The site on this target, L-threonylcarbamoyladenylate synthase from Mycoplasmatota, poses a mixed chemical problem. A helix places lysines beside bulky hydrophobic side chains, the loop after it exposes backbone groups, and nearby strands present aromatic rings. A binder has to cover the nonpolar surfaces without leaving polar groups stranded.

Target sequence: MINWEKLWLVETDTVCGIGCFFNDCNLDDLYAAKNRNKEKKIMILVGSIQQAESFKQWNKQASKWAKINWPGAHSIIVNNQGFRMPNSEKLCNFLLKNGPMYLTSANISGEPTLSLKQAKKVFKNISNFVKIEPENITNNPSSIYDLNKKIFYR

Starting design, a 66-residue minibinder: METAIRNYPKHRDELAERLRSEGASREEIRAALREFKRDYRDILEAVLRQRFPKDQAEIEEVLRRL

The binder's first helix meets the target around Trp70 and Pro71, largely through hydrogen bonds to the target backbone. Its second helix lies against target Lys64, Lys67 and Ile68 and continues to Tyr145 and Phe152. All mutations are in the binder. The structures and the effects on binding are computed, and neither has been tested by experiment.

## Trial 1: position 40

Y40K is flagged for a predicted loss of affinity against the starting design. Binder Tyr40, in the second helix, packs on target Ile68 and hydrogen-bonds to the backbone of Lys67. Lysine removes the ring and brings a positive charge near the target's lysines, either of which could be unfavorable. The variant has no reliable bound structure, and the starting design is retained.

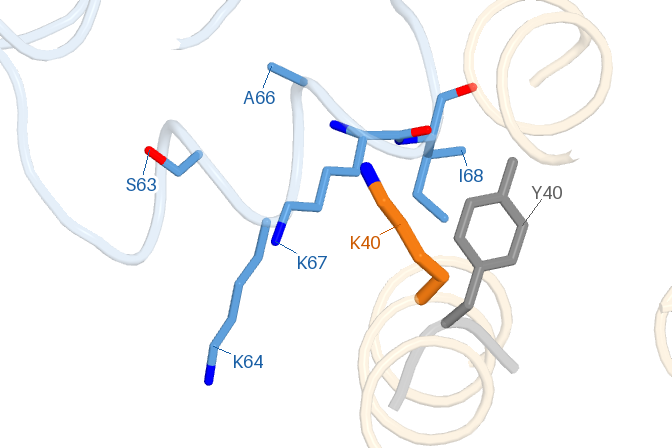
Y40K is overlaid on the earlier pose near target Lys64, Lys67 and Ile68, with the old side chain gray, the new one orange and target residues blue. Here and below, any dashes link polar atoms that lie close in one sampled model; the text goes by what most predictions agree on, which may be fewer bonds.

## Trial 2: positions 43, 50 and 51

Together, I43M, Q50E and R51V seem to hurt predicted binding. All lie in the second helix, where Ile43 packs on target Lys64 and Ile68, Gln50 both packs on and hydrogen-bonds to Tyr145, and Arg51 rests on Phe152. The new contacts are uncertain, and the loss cannot be assigned to any one mutation. The set is dropped.

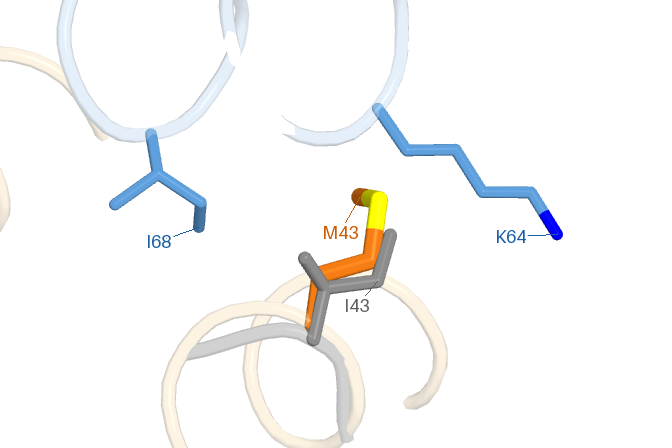
I43M is shown with target Lys64 and Ile68.

## Trial 3: positions 11, 36 and 47

Relative to the starting design, H11R, F36I and V47E give a poorer predicted binder. His11, in the first helix, packs on target Lys67 and hydrogen-bonds to the Trp70 backbone. In the second helix, Phe36 has no consistent target contact and Val47 only grazes Trp65. A longer cation beside a lysine or a carboxylate beside a tryptophan could be costly, but the models do not settle on a complex or separate the causes. None is kept.

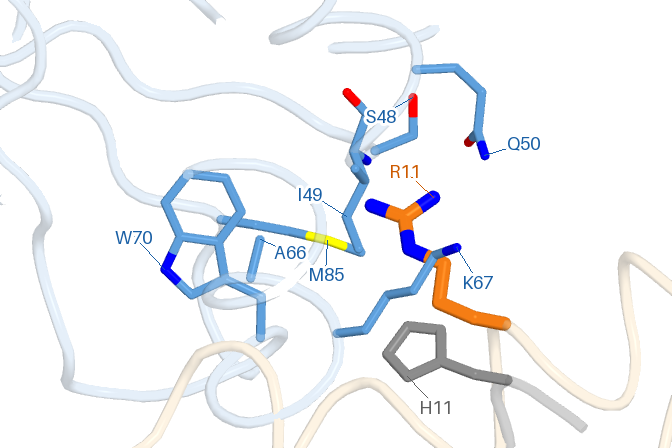
H11R is overlaid on the earlier pose near target Ile49, Lys67 and Trp70.

## Trial 4: position 43

I43M alone registers as a large predicted gain in affinity. Like isoleucine, Met43 packs on target Lys64 and Ile68, but it also reaches Trp65. Its longer, unbranched side chain probably fits better between the tryptophan ring and the lysine's hydrocarbon stem. Elsewhere, binder Asn7 gains a hydrogen bond to the target Lys67 backbone, while Thr3 loses contact with target His74, and Arg6 and Lys10 with target Pro71.

This becomes the best design so far. The result suggests that the loss in trial 2 involves Q50E, R51V or both.

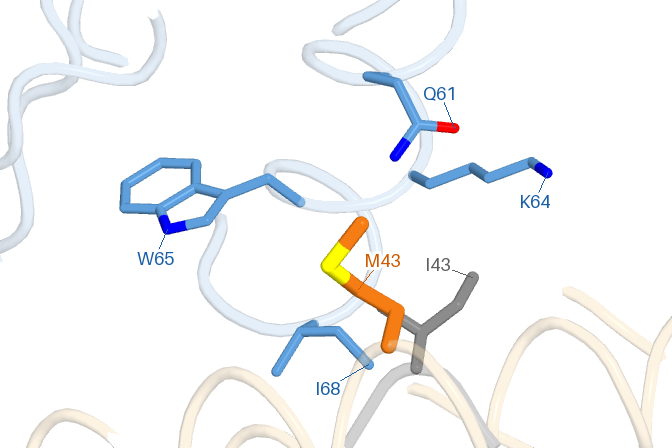
I43M is shown with target Gln61, Lys64, Trp65 and Ile68.

## Trial 5: positions 11, 39 and 40

H11L, D39E and Y40F together appear to hurt modeled binding badly. In the best design so far, His11 packs on target Lys67 and hydrogen-bonds to its backbone, Asp39 brushes Lys64, and Tyr40 packs on Lys67 and Ile68. Leucine cannot make the histidine's hydrogen bond, glutamate extends the acid's reach, and phenylalanine lacks the hydroxyl. With no dependable pose, their contributions remain unresolved, and all are discarded.

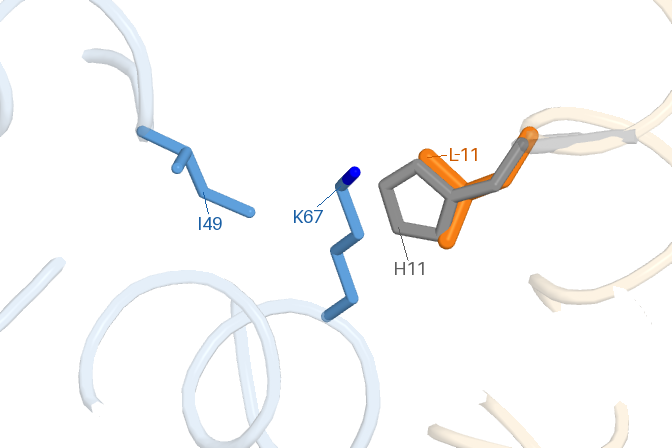
H11L is overlaid on the earlier pose near target Ile49 and Lys67.

## Trial 6: position 39

Compared with the best design so far, D39P makes a much poorer predicted binder. Asp39 has only marginal contact with target Lys64, but it sits within the second helix, next to Tyr40 and one turn from Met43. Proline lacks a backbone NH and may distort this stretch, besides removing a charge complementary to the lysine. No credible complex emerges, and Asp39 stays.

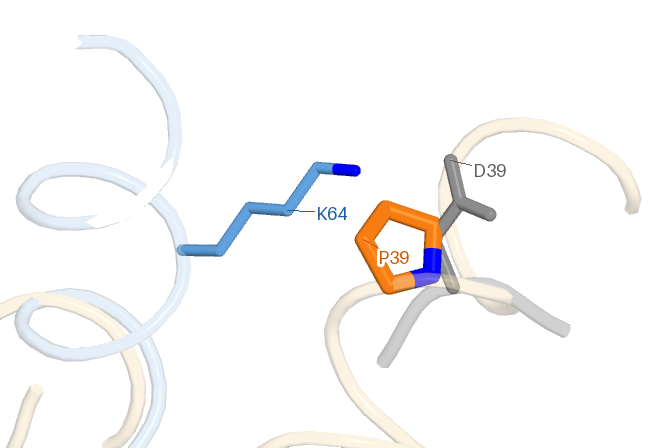
D39P is overlaid on the earlier pose near target Lys64.

## Trial 7: position 40

Y40F alone is marked by a large predicted drop in affinity, and no bound structure can be trusted. Tyr40 packs on target Lys67 and Ile68, which phenylalanine should also be able to do. The hydroxyl bonds to the target backbone in the starting design, but that bond is not evident in the best design so far, so the contacts do not explain the drop. The mutation is not adopted.

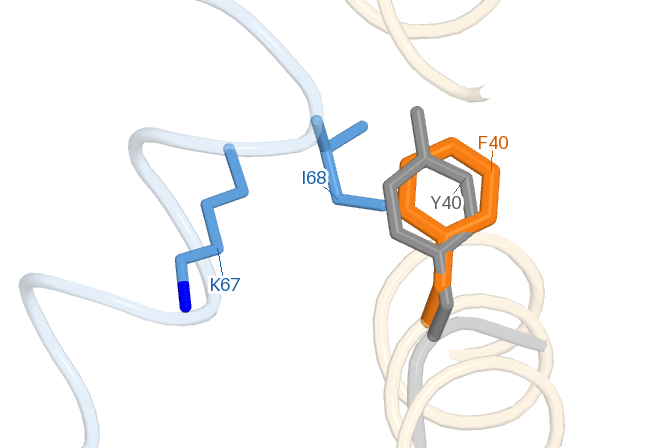
Y40F is overlaid on the earlier pose near target Lys67 and Ile68.

## Trial 8: positions 39, 40 and 43

D39L, Y40D and M43F seem, in the models, to damage binding severely. The set removes the acid near target Lys64, replaces the ring on Lys67 and Ile68 with a short carboxylate, and puts a rigid ring where methionine fits among Lys64, Trp65 and Ile68. Lost packing and crowding are both plausible, although the placement of the variant is too uncertain to tell. The Met43 design is retained unchanged.

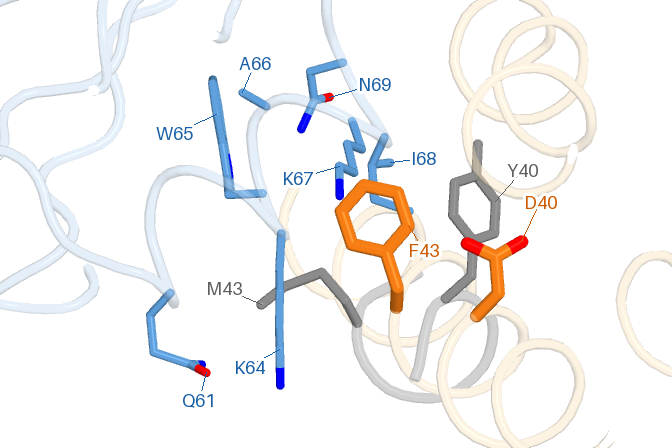
M43F and Y40D are overlaid on the earlier pose near target Lys64, Trp65, Lys67 and Ile68.

## Trial 9: position 50

Against the best design so far, Q50E yields a far weaker predicted binder, with no well-defined pose. Binder Gln50 packs on target Tyr145 and hydrogen-bonds to it. Glutamate is similar in shape but charged, and shielding that charge from water against an aromatic surface may be costly, even with target Lys150 nearby. Gln50 remains.

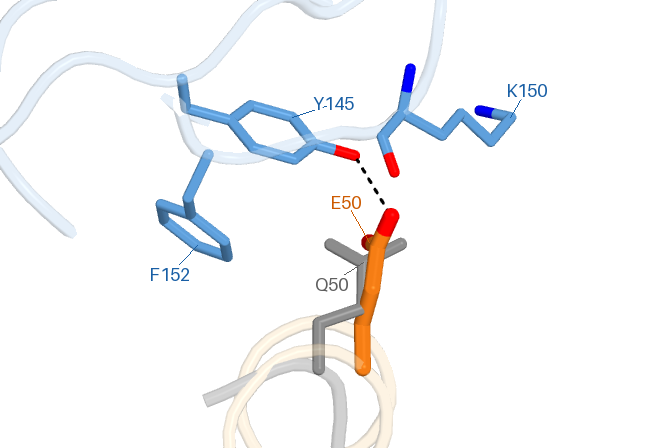
Q50E is shown with target Tyr145, Lys150 and Phe152.

## Trial 10: position 47

V47L is flagged for a predicted gain in affinity. Val47 only skims target Trp65 and Asn69, whereas Leu47 packs on both Trp65 and Tyr145. The extra carbon apparently lets it bridge the aromatic residues of the target's helix and strand.

Binder Thr3 regains its contact with target His74, and Arg6 and Lys10 theirs with target Pro71. Binder Asn7 and His11 lose their hydrogen bonds to the target Lys67 backbone, and Gln50 stops packing on target Tyr145. Leu47 joins Met43 in the best design so far.

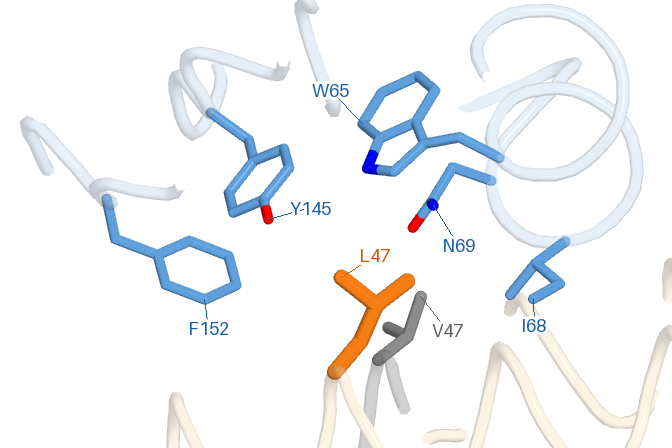
V47L is shown with target Trp65, Ile68, Asn69, Tyr145 and Phe152.

## Trial 11: position 40

Y40F, now with Leu47 present, again seems to hurt predicted binding greatly. Tyr40 still packs on target Lys67 and Ile68, and the phenylalanine variant again lacks a convincing pose. The contacts offer no clear reason, and the mutation is set aside.

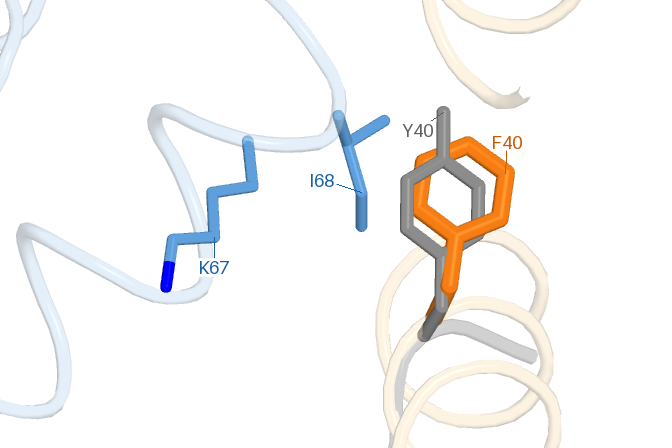
Y40F is overlaid on the earlier pose beside target Lys67 and Ile68.

## Trial 12: position 50

Relative to the best design so far, Q50L makes a much poorer binder in the predictions. Gln50 now hydrogen-bonds to the target Lys150 backbone and packs on Phe152. Leucine gives up that bond and, in this sequence, may not recover enough through packing, though no reliable structure is available to check. It is not carried forward.

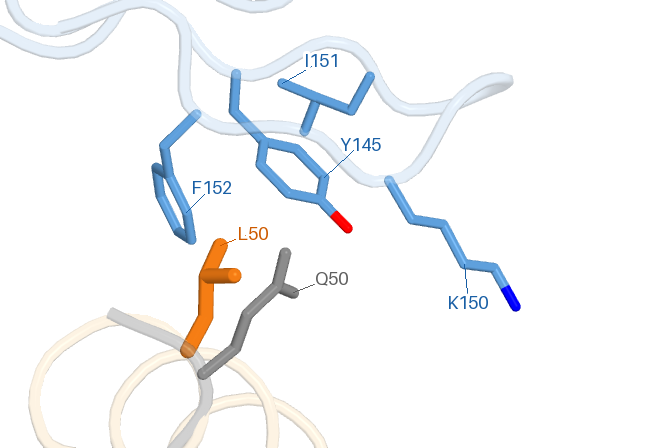
Q50L is overlaid on the earlier pose near target Tyr145, Lys150 and Phe152.

## Trial 13: position 10

K10Q registers as a predicted loss of affinity. Lys10, in the first helix, packs on target Pro71, while Gln10 makes no lasting contact with the target. Lysine's long hydrocarbon stem probably covers the proline ring in a way that the shorter amide side chain cannot. Lys10 is kept.

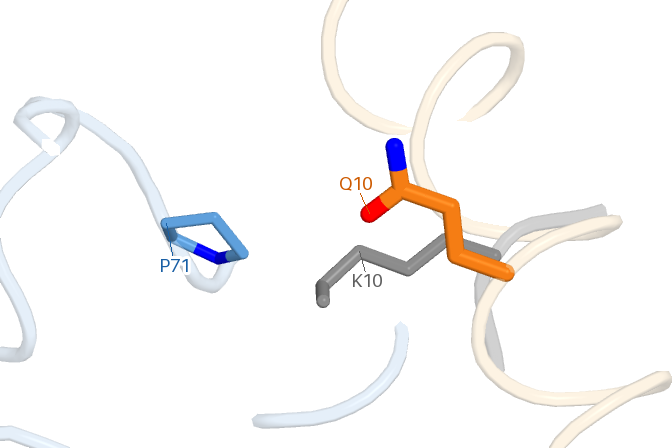
K10Q is shown with target Pro71.

## Trial 14: positions 40, 46 and 50

Y40F, A46M and Q50L together appear to help predicted binding. Phe40 preserves the packing on target Lys67 and Ile68. Met46 lightly touches Tyr145, where alanine has no consistent contact. Leu50 exchanges glutamine's backbone hydrogen bond for packing across Tyr145, Lys150 and Phe152. Elsewhere, binder Thr3 gains a hydrogen bond to target His74, and binder Phe36 and Asp39 now pack on target Lys67 and Lys64, respectively.

Y40F and Q50L are each strongly unfavorable alone in the same background, so the effects are not additive. Met46, Leu47 and Leu50 may form a continuous nonpolar surface over the target's aromatic residues, but A46M is never tested alone and cannot be given the credit. All three mutations enter the best design so far.

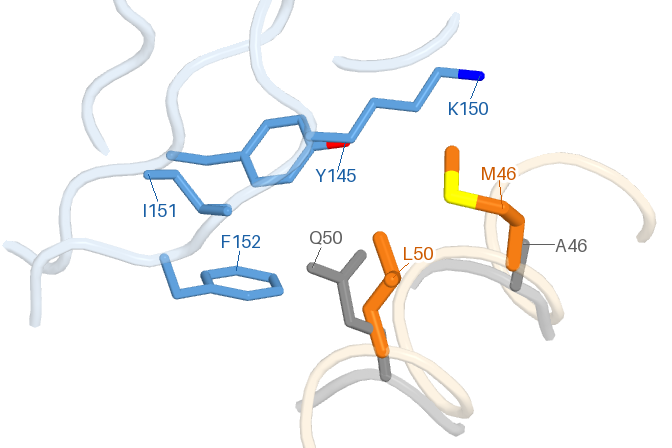
Q50L and A46M are shown with target Tyr145, Lys150 and Phe152.

## Trial 15: position 4

Compared with the best design so far, A4P gives a roughly equivalent predicted binder. Ala4 just reaches target Ile68, and Pro4 packs against it. Proline is usually easier to accommodate near the start of a helix than in the middle, which may explain the contrast with D39P. The added contact brings no clear benefit, and Ala4 stays.

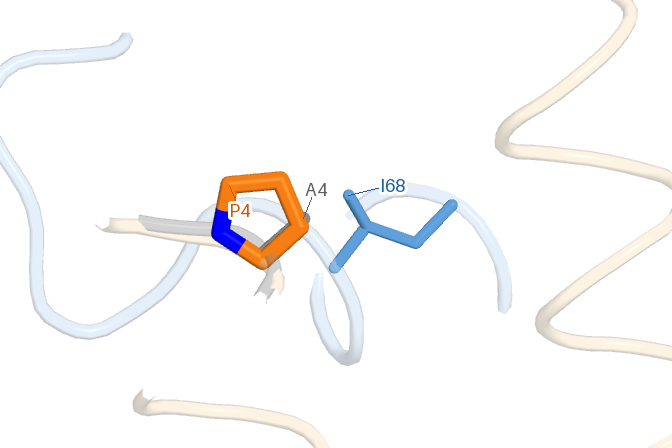
A4P is shown with target Ile68.

## Trial 16: position 5

I5V is flagged as essentially neutral for predicted affinity. Neither isoleucine nor valine makes a steady target contact from this position in the first helix, so removing one carbon probably leaves the interface undisturbed. Ile5 is retained.

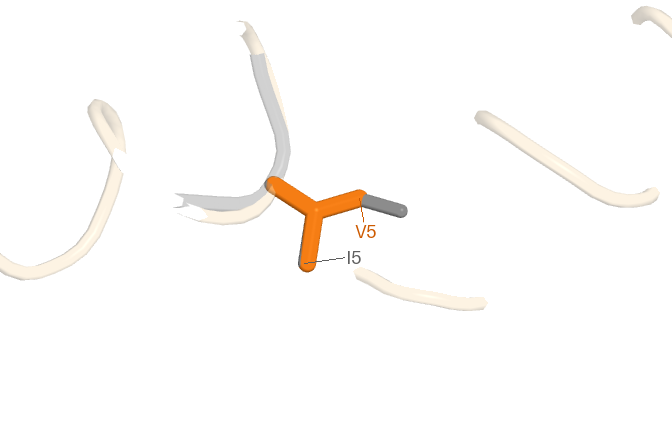
I5V is shown, with no target residue close enough to be drawn.

## The final design and what the site favors

The best design overall comes from trial 14 and carries Y40F, I43M, A46M, V47L and Q50L. Its interface is modeled with confidence, and it is predicted to bind far better than the starting design.

Final sequence: METAIRNYPKHRDELAERLRSEGASREEIRAALREFKRDFRDMLEMLLRLRFPKDQAEIEEVLRRL

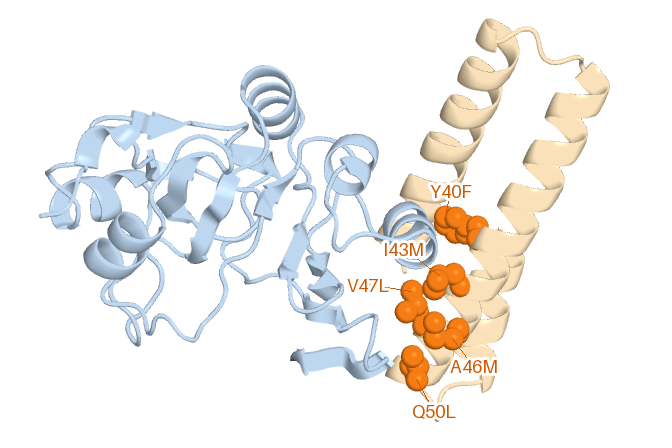
The final complex shows the target in pale blue, the binder in pale orange and the side chains that differ from the start as orange spheres.

The predictions favor a largely hydrophobic second helix. The clearest evidence is for flexible methionine at binder position 43, against target Lys64, Trp65 and Ile68, and leucine at 47, between target Trp65 and Tyr145. An aromatic ring at 40 covers target Lys67 and Ile68, supported by binder Phe36 and Leu44. Leucine at 50 suits target Tyr145, Lys150 and Phe152, but Phe40 and Leu50 are favored only when introduced together with Met46. Alongside these, binder Asp39 forms a salt bridge with target Lys64, and binder Arg51 packs on target Phe152.

On the first helix, the models favor keeping a long side chain at 10 against target Pro71. They also retain binder Arg6, Asn7 and His11 as hydrogen-bond partners for the target backbone from Ile68 to Pro71, and Thr3 for target His74, although none of these is mutated alone. Positions 4 and 5 tolerate the substitutions tried. The predictions argue against lysine at 40, glutamate at 50, glutamine at 10 and proline at 39, and against introducing Y40F or Q50L on its own.